Scientist: The target is large ribosomal subunit protein uL23, from Bilateria.

Target sequence: MDKCSNDSRIKDGMLDHYAIIKFPLTTVSAMKEIEDNNTLVFIVDVKANKHQIKQAVKKLYDIDVAKGNTLIRPDGEKKAYVRLAPDYDALDVANKIGII

Starting minibinder: GMSEKEIEQAVEESFDRIARRLYEFHEKYVRGPGSLADLLKDYAEIQQMLADLKALIAKVKDPETKGMFQRALALNQNLLQRLYDAGIALRNQ

Co-folded model of the target and the binder:
């Protein structure tokens, strides 16, 4: 219960898992990351750091994350490249990802 | 027509537009209070974009590239359906 917030006392400015991971990206380049690098790509809160993103993905999708990298695009979006642990298949997880 | 590279670029641009629309759909109807009427309109519009993209992918000649695009299309179709189902479920409560 500690970091996985479902408590009404959690303030606005705190990053919960739903606020950090905004949406899975399903572009061609994101699909290539899934297939080539076992990596999911998300649009994330621009203020979230790599550790927060890895924890959010782990908690939201119940998966282990090996590595998380971020990129801020010129349009101001922050993309997170989340490489899954070897025992998870990013394509299988992507097929199961629905509403965050 | 279009050269193979122009077709692939058009496919990629269409996926980018659809990804943005799916994000907006999520924000409006799953995380937000958008109306059922607007939800149904946006759903139909995104379905049409997916249908147009499917037709564009059919023009891709390289089997490996085409297969990858078809898998990406299926992921987008599945995501739209899950967003729609959630949006409808929230409005039926």
């Amino acid at each position: 219960m500690d970091k996985c917030s479902n408590d009404s006392r959690i303030k606005d400015g705190m990053l919960d898992h739903y606020a950090i991971i905004k949406f899975p990206l399903t572009t061609v380049s994101a699909m290539k990351e899934i297939e080539d690098n076992n990596t999911l790509v998300f649009i994330v809160d621009v203020k979230a750091n790599k550790h927060q993103i890895k924890q959010a993905v782990k908690k939201l999708y119940d998966i282990d994350v090996a590595k998380g990298n971020t990129l801020i695009r010129p349009d101001g979006e922050k993309k997170a490249y989340v490489r899954l642990a070897p025992d998870y298949d990013a394509l299988d997880v992507a097929n199961k990802i629905g509403i965050i | 027509g279009m050269s193979e590279k122009e077709i692939e670029q058009a496919v990629e641009e269409s996926f980018d537009r659809i990804a943005r629309r799916l994000y907006e759909f999520h924000e409006k109807y799953v995380r937000g209070p958008g109306s059922l009427a607007d939800l149904l309109k946006d759903y139909a519009e995104i379905q049409q974009m997916l249908a147009d993209l499917k037709a564009l992918i059919a023009k891709v000649k390289d089997p490996e590239t085409k297969g990858m695009f078809q898998r990406a299309l299926a992921l987008n179709q599945n995501l739209l359906q899950r967003l729609y189902d959630a949006g409808i479920a929230l409005r039926n409560q």

Colleague: All structures and effects on binding here are computed, not measured.

Scientist: The first step is L22R. The binder's L22, in helix 1, rests against the target's F23. True or false: L22R strengthens binding.

Colleague: False; predicted binding gets much weaker. The variant has no reliable placement on the target. Leucine probably gives the phenylalanine ring a compact, nonpolar partner that a long, charged arginine cannot replace. The starting design remains our template, the best so far and the one we build on.

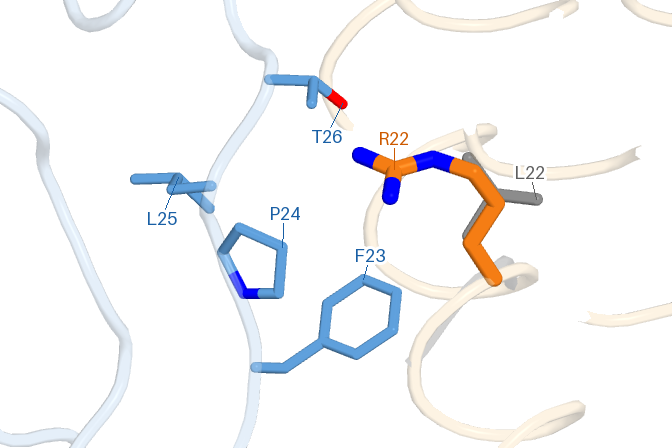
L22R laid onto the earlier design's pose near target F23, P24, L25 and T26, with the old side chain gray, the new one orange and target residues blue. Throughout, dashed lines are the polar contacts of just the one model drawn; a bond that most other predictions lack is treated as absent in the text.

Scientist: Next door in helix 1, the binder's Y23 lies against target K22 and F23. Would you keep the Y23R variant or drop it?

Colleague: Keep it; predicted binding improves greatly. R23 still leans on target F23 and forms a salt bridge with target E77, although the contact with K22 goes and the binder's L79 leaves target G98. Arginine likely suits this spot because its hydrocarbon stem can cover the ring while its positive tip reaches the acid. Y23R joins the template.

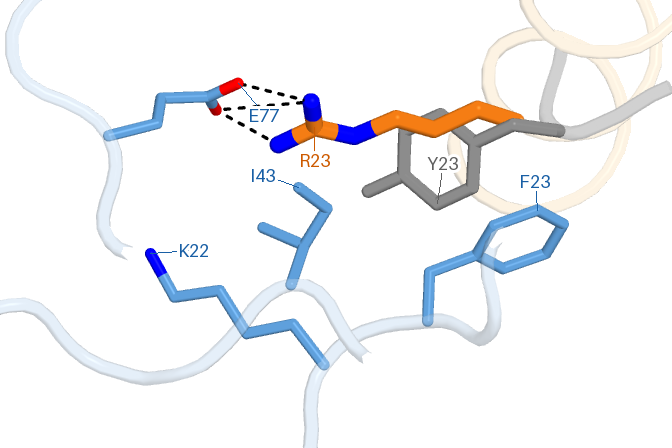
Y23R with target K22, F23, I43 and E77.

Scientist: In helix 3, the binder's M68 nestles among target V28, M31 and K32. Is M68K harmful or helpful to the complex?

Colleague: Harmful, by a wide predicted margin. The lysine gives up those neighbors, lying against target E35 and pairing with D36 instead. The new salt bridge apparently cannot repay the loss of methionine's nonpolar packing. M68 stays.

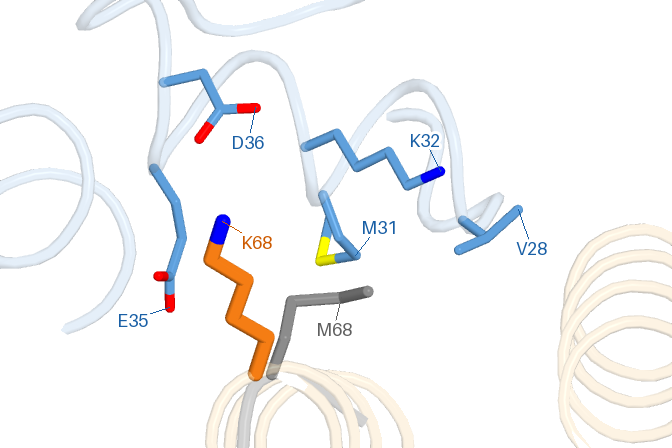
M68K with target V28, M31, K32, E35 and D36.

Scientist: L22R comes up again, now with R23 beside it, replacing the leucine that touches target F23. Should we consider it a downgrade from the template?

Colleague: Yes, a steep predicted downgrade, again with no trustworthy bound arrangement. The improved neighbor does not rescue it, which suggests that arginine's advantage depends on its exact position.

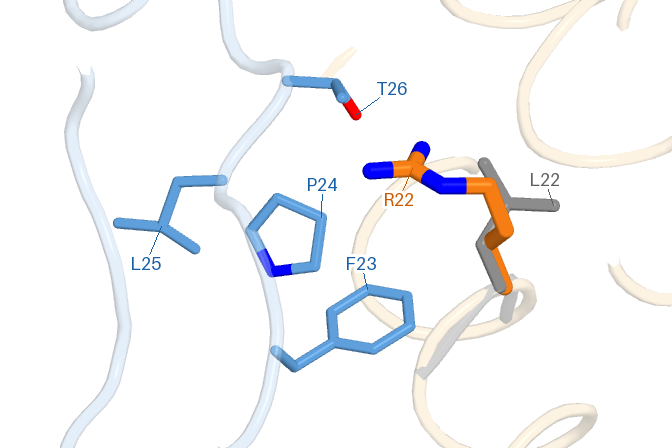
L22R laid onto the earlier design's pose, with target F23, P24, L25 and T26.

Scientist: The binder's R23 touches target F23 and pairs with E77. True or false: R23T tightens binding.

Colleague: False; binding is expected to weaken sharply, and how the variant would sit is uncertain. Threonine is short and uncharged, so it probably offers neither the salt bridge nor the reach across F23 that tyrosine and arginine share. The template keeps R23.

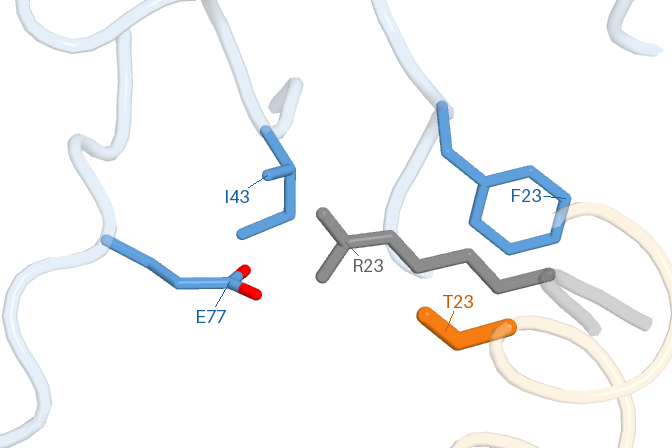
R23T with target F23, I43 and E77.

Scientist: The binder's N76, in helix 3, hydrogen-bonds to both the backbone and the side chain of target T26. Keep N76H or drop it?

Colleague: Drop it; computed binding suffers badly, and no convincing complex emerges. Histidine can form hydrogen bonds too, but its larger ring presents the donor and acceptor differently. I infer that this target loop needs the geometry of asparagine's small amide.

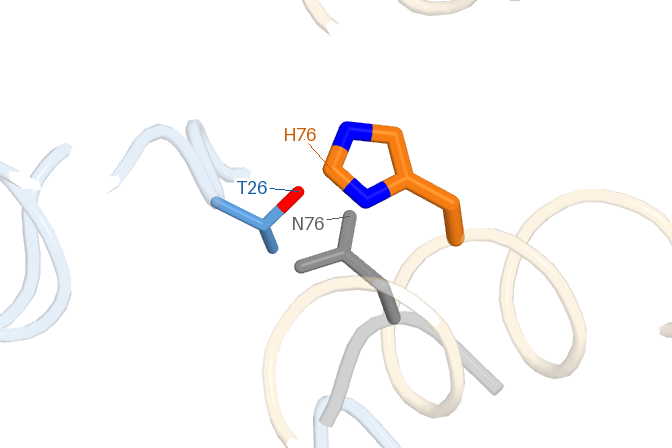
N76H with target T26.

Scientist: Just before it, the binder's L75 fits against target M31, A94 and N95. Does L75I help or harm?

Colleague: It harms predicted binding. I75 retains only M31, and the binder's M68 slips off target V28 and M31. Elsewhere, binder R23 gains contact with target I43 and binder R82 bonds to the backbone of I97, but the balance is unfavorable. Isoleucine branches closer to the backbone than leucine, so the likely problem is shape.

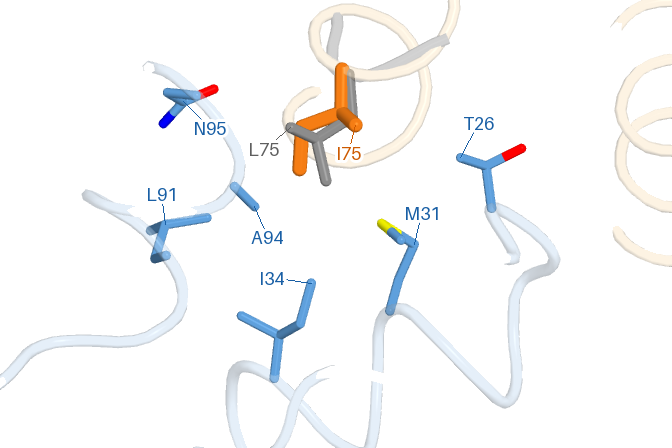
L75I with target T26, M31, I34, L91, A94 and N95.

Scientist: L75D puts an acid in place of that same leucine, beside target M31, A94 and N95. Is that a downgrade?

Colleague: Yes, the prediction is plainly worse. The binder adopts a different pose, in which D75 only grazes target S29 and K79. A short, charged side chain is probably a poor match for the surface leucine covers, though the changed pose makes a local explanation tentative.

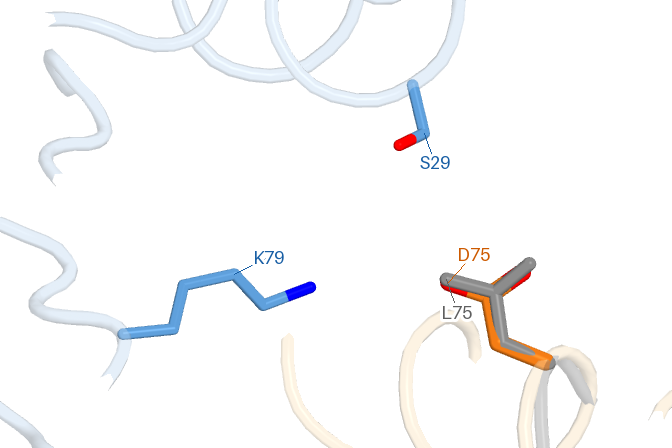
L75D with target S29 and K79, the old binder laid onto the new pose.

Scientist: True or false: L75Q, a neutral polar substitution at that site by target M31, A94 and N95, improves binding.

Colleague: False; modelled binding is far weaker. Q75 touches M31 and hydrogen-bonds to N95, but loses A94, while the binder's M68 loses target M31. Taken together, the substitutions suggest that this position needs both leucine's shape and its nonpolar character. The contacts don't explain why glutamine fares worse than aspartate. L75 stays.

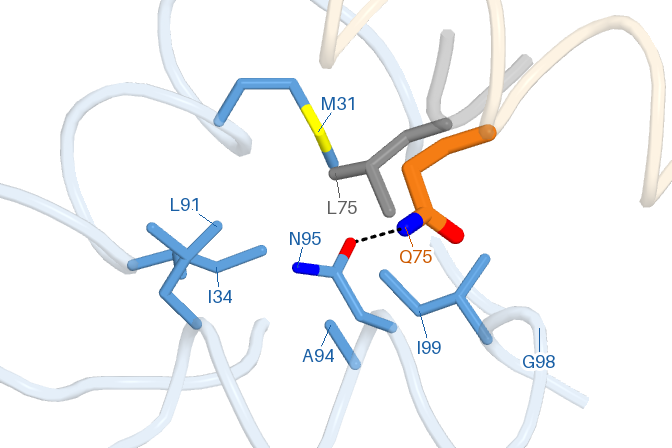
L75Q with target M31, I34, L91, A94, N95, G98 and I99.

Scientist: The binder's R31 sits in a loop and only brushes target A19. Would you keep R31Q?

Colleague: It could go either way; predicted binding hardly shifts. Q31 makes no consistent contact with the target, and the arginine presumably contributes little to begin with. With no clear gain, the template retains R31.

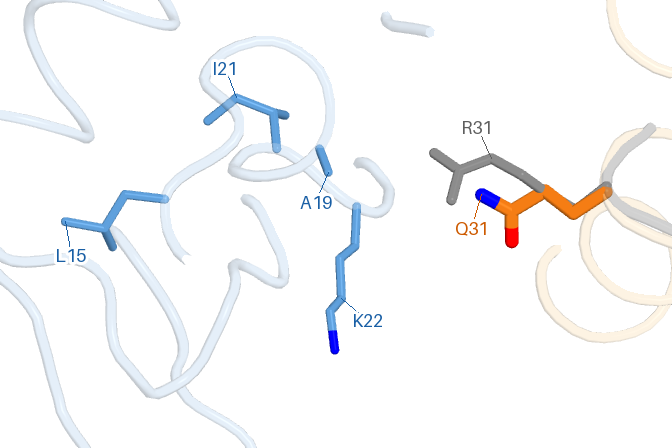
R31Q with target L15, A19, I21 and K22.

Scientist: L22Y places an aromatic ring where the binder's leucine meets target F23. Harmful or helpful?

Colleague: Very harmful, according to the prediction, which finds no dependable way to seat the binder. Aromatic rings often pack well together, but tyrosine is bulkier than leucine and carries a hydroxyl. As with arginine, the site may not accommodate a larger, more polar side chain.

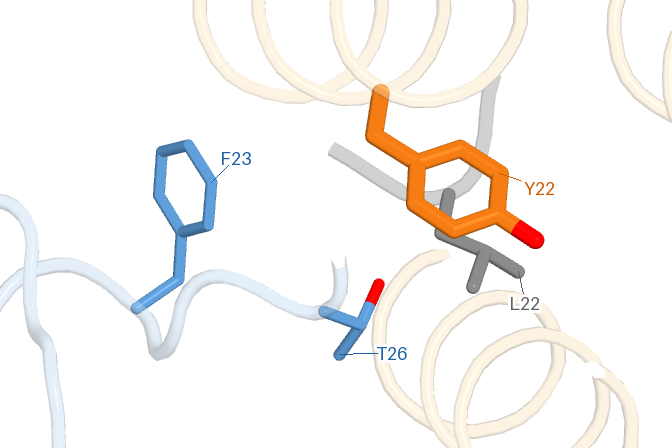
L22Y with target F23 and T26.

Scientist: In helix 3, the binder's A72 touches target M31. Should A72L be counted as a downgrade?

Colleague: No, a predicted upgrade. L72 keeps M31 and extends to target T26 and V28. Binder R23 also picks up target I43, and binder R82 gains a hydrogen bond to the backbone of N95. In exchange, binder M68 loses target K32 and binder L75 loses its packing on N95. Leucine probably fills space that alanine leaves open, burying more nonpolar surface. The template now carries Y23R/A72L.

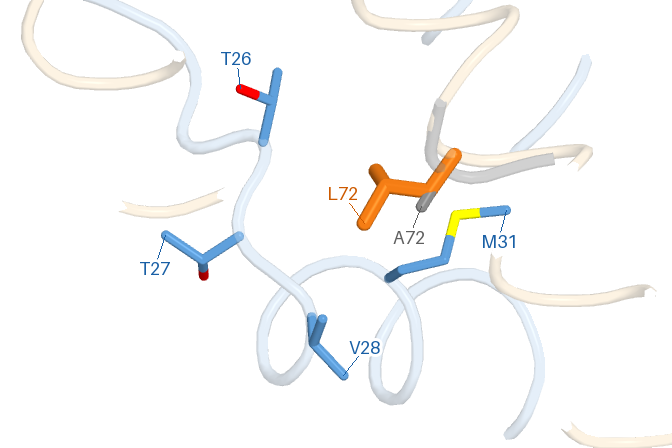
A72L with target T26, T27, V28 and M31.

Scientist: On this template, the binder's L22 still contacts target F23. True or false: L22R now strengthens binding.

Colleague: False; expected binding again falls a long way, and the pose is unresolved. Added packing from helix 3 apparently cannot make up for replacing this leucine in helix 1.

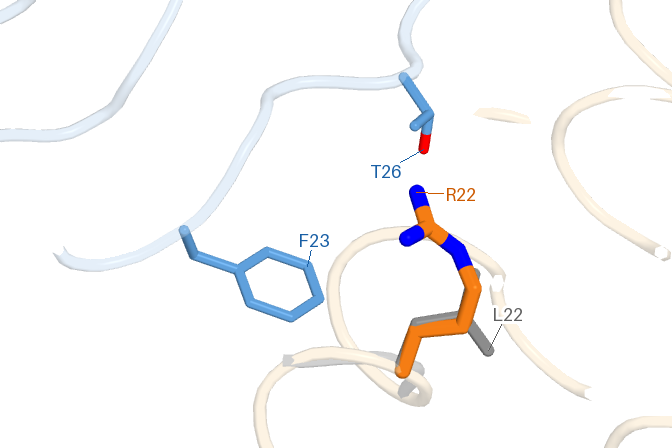
L22R laid onto the earlier design's pose, with target F23 and T26.

Scientist: The binder's R23 now lies on target F23 and I43 while pairing with E77. Keep R23D or drop it?

Colleague: Drop it; predicted binding is much poorer, with no credible docking arrangement. Aspartate would bring negative charge toward E77 and is probably too short to cover the nonpolar residues. Since neutral threonine also fares badly, lost reach may matter as well as charge.

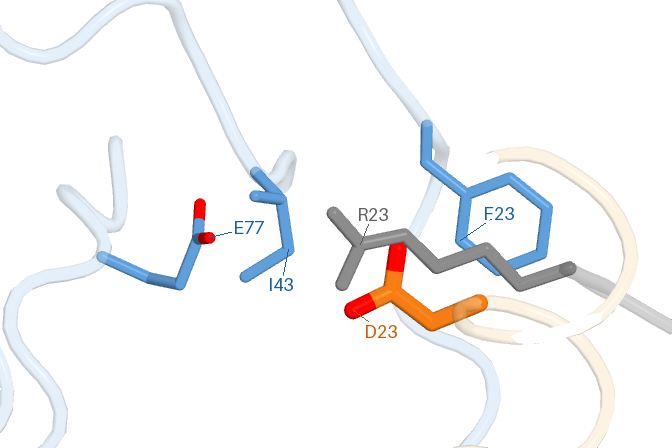
R23D with target F23, I43 and E77.

Scientist: The binder's F69, in helix 3, presses on target V28. Is F69W harmful or helpful?

Colleague: Strongly harmful in the prediction, and the binder's placement becomes uncertain. Tryptophan's double ring may crowd V28 or disturb the binder's own helix packing. Unlike the alanine at position 72, phenylalanine may already fill the available space. F69 stays.

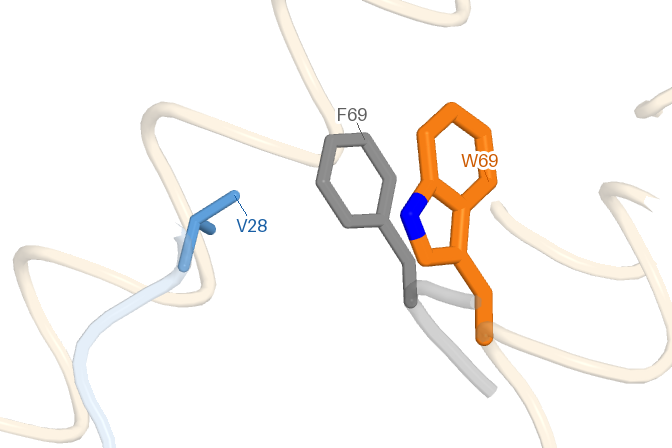
F69W with target V28.

Scientist: L22Y returns, with L72 now in place, again replacing the binder's leucine against target F23. Is it a downgrade from the template?

Colleague: Yes, a large predicted downgrade. This time Y22 does settle against F23, so the contacts alone don't explain the loss. Touching the ring is apparently not enough, and leucine's size and shape probably matter. The template is unchanged.

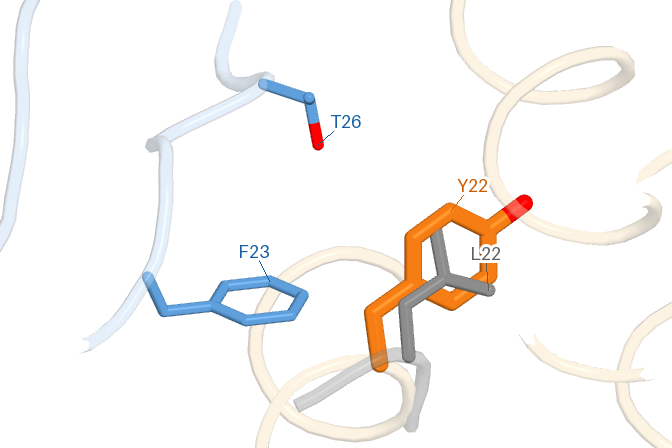
L22Y with target F23 and T26.

Scientist: Which design comes out best overall?

Colleague: The one carrying Y23R/A72L. It is predicted to bind far better than the starting design, and its modelled interface is confident.

Final sequence: GMSEKEIEQAVEESFDRIARRLREFHEKYVRGPGSLADLLKDYAEIQQMLADLKALIAKVKDPETKGMFQRLLALNQNLLQRLYDAGIALRNQ

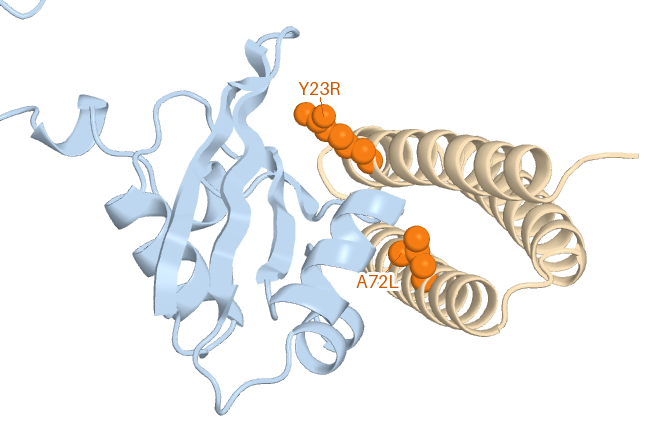
The whole final complex, with the target pale blue, the binder pale orange and the side chains changed by Y23R/A72L as orange spheres.

Scientist: What does this target want from a binder?

Colleague: The predictions favor close-fitting nonpolar side chains at two target patches, with precisely placed polar groups alongside. At target F23, they favor leucine at binder position 22 and arginine at 23, which also reaches target I43 and E77. Binder H26, L79 and L83 surround the same ring.

At target V28 and M31, they favor the binder's methionine at 68, phenylalanine at 69 and leucine at 72, with binder E12 and F15 also touching V28. Nearby, they favor leucine at 75, which in the final complex lies on target T26 and A94, and asparagine at 76 for its hydrogen bonds to T26.

Further polar contacts link binder R71 to target E35, binder N78 to N95, and binder R82 to the backbone of N95 and K96. No step substitutes those binder residues, so their importance is less certain. Binder loop position 31 appears to matter little.

The predictions argue against trading packing for a charge or hydrogen bond at binder positions 22, 68 and 75, against short or acidic side chains at 23, and against adding bulk at 22, 69 or 76. Even isoleucine for leucine at 75 is disfavored. Extra nonpolar bulk is favored at 72, where a small residue seems to leave room.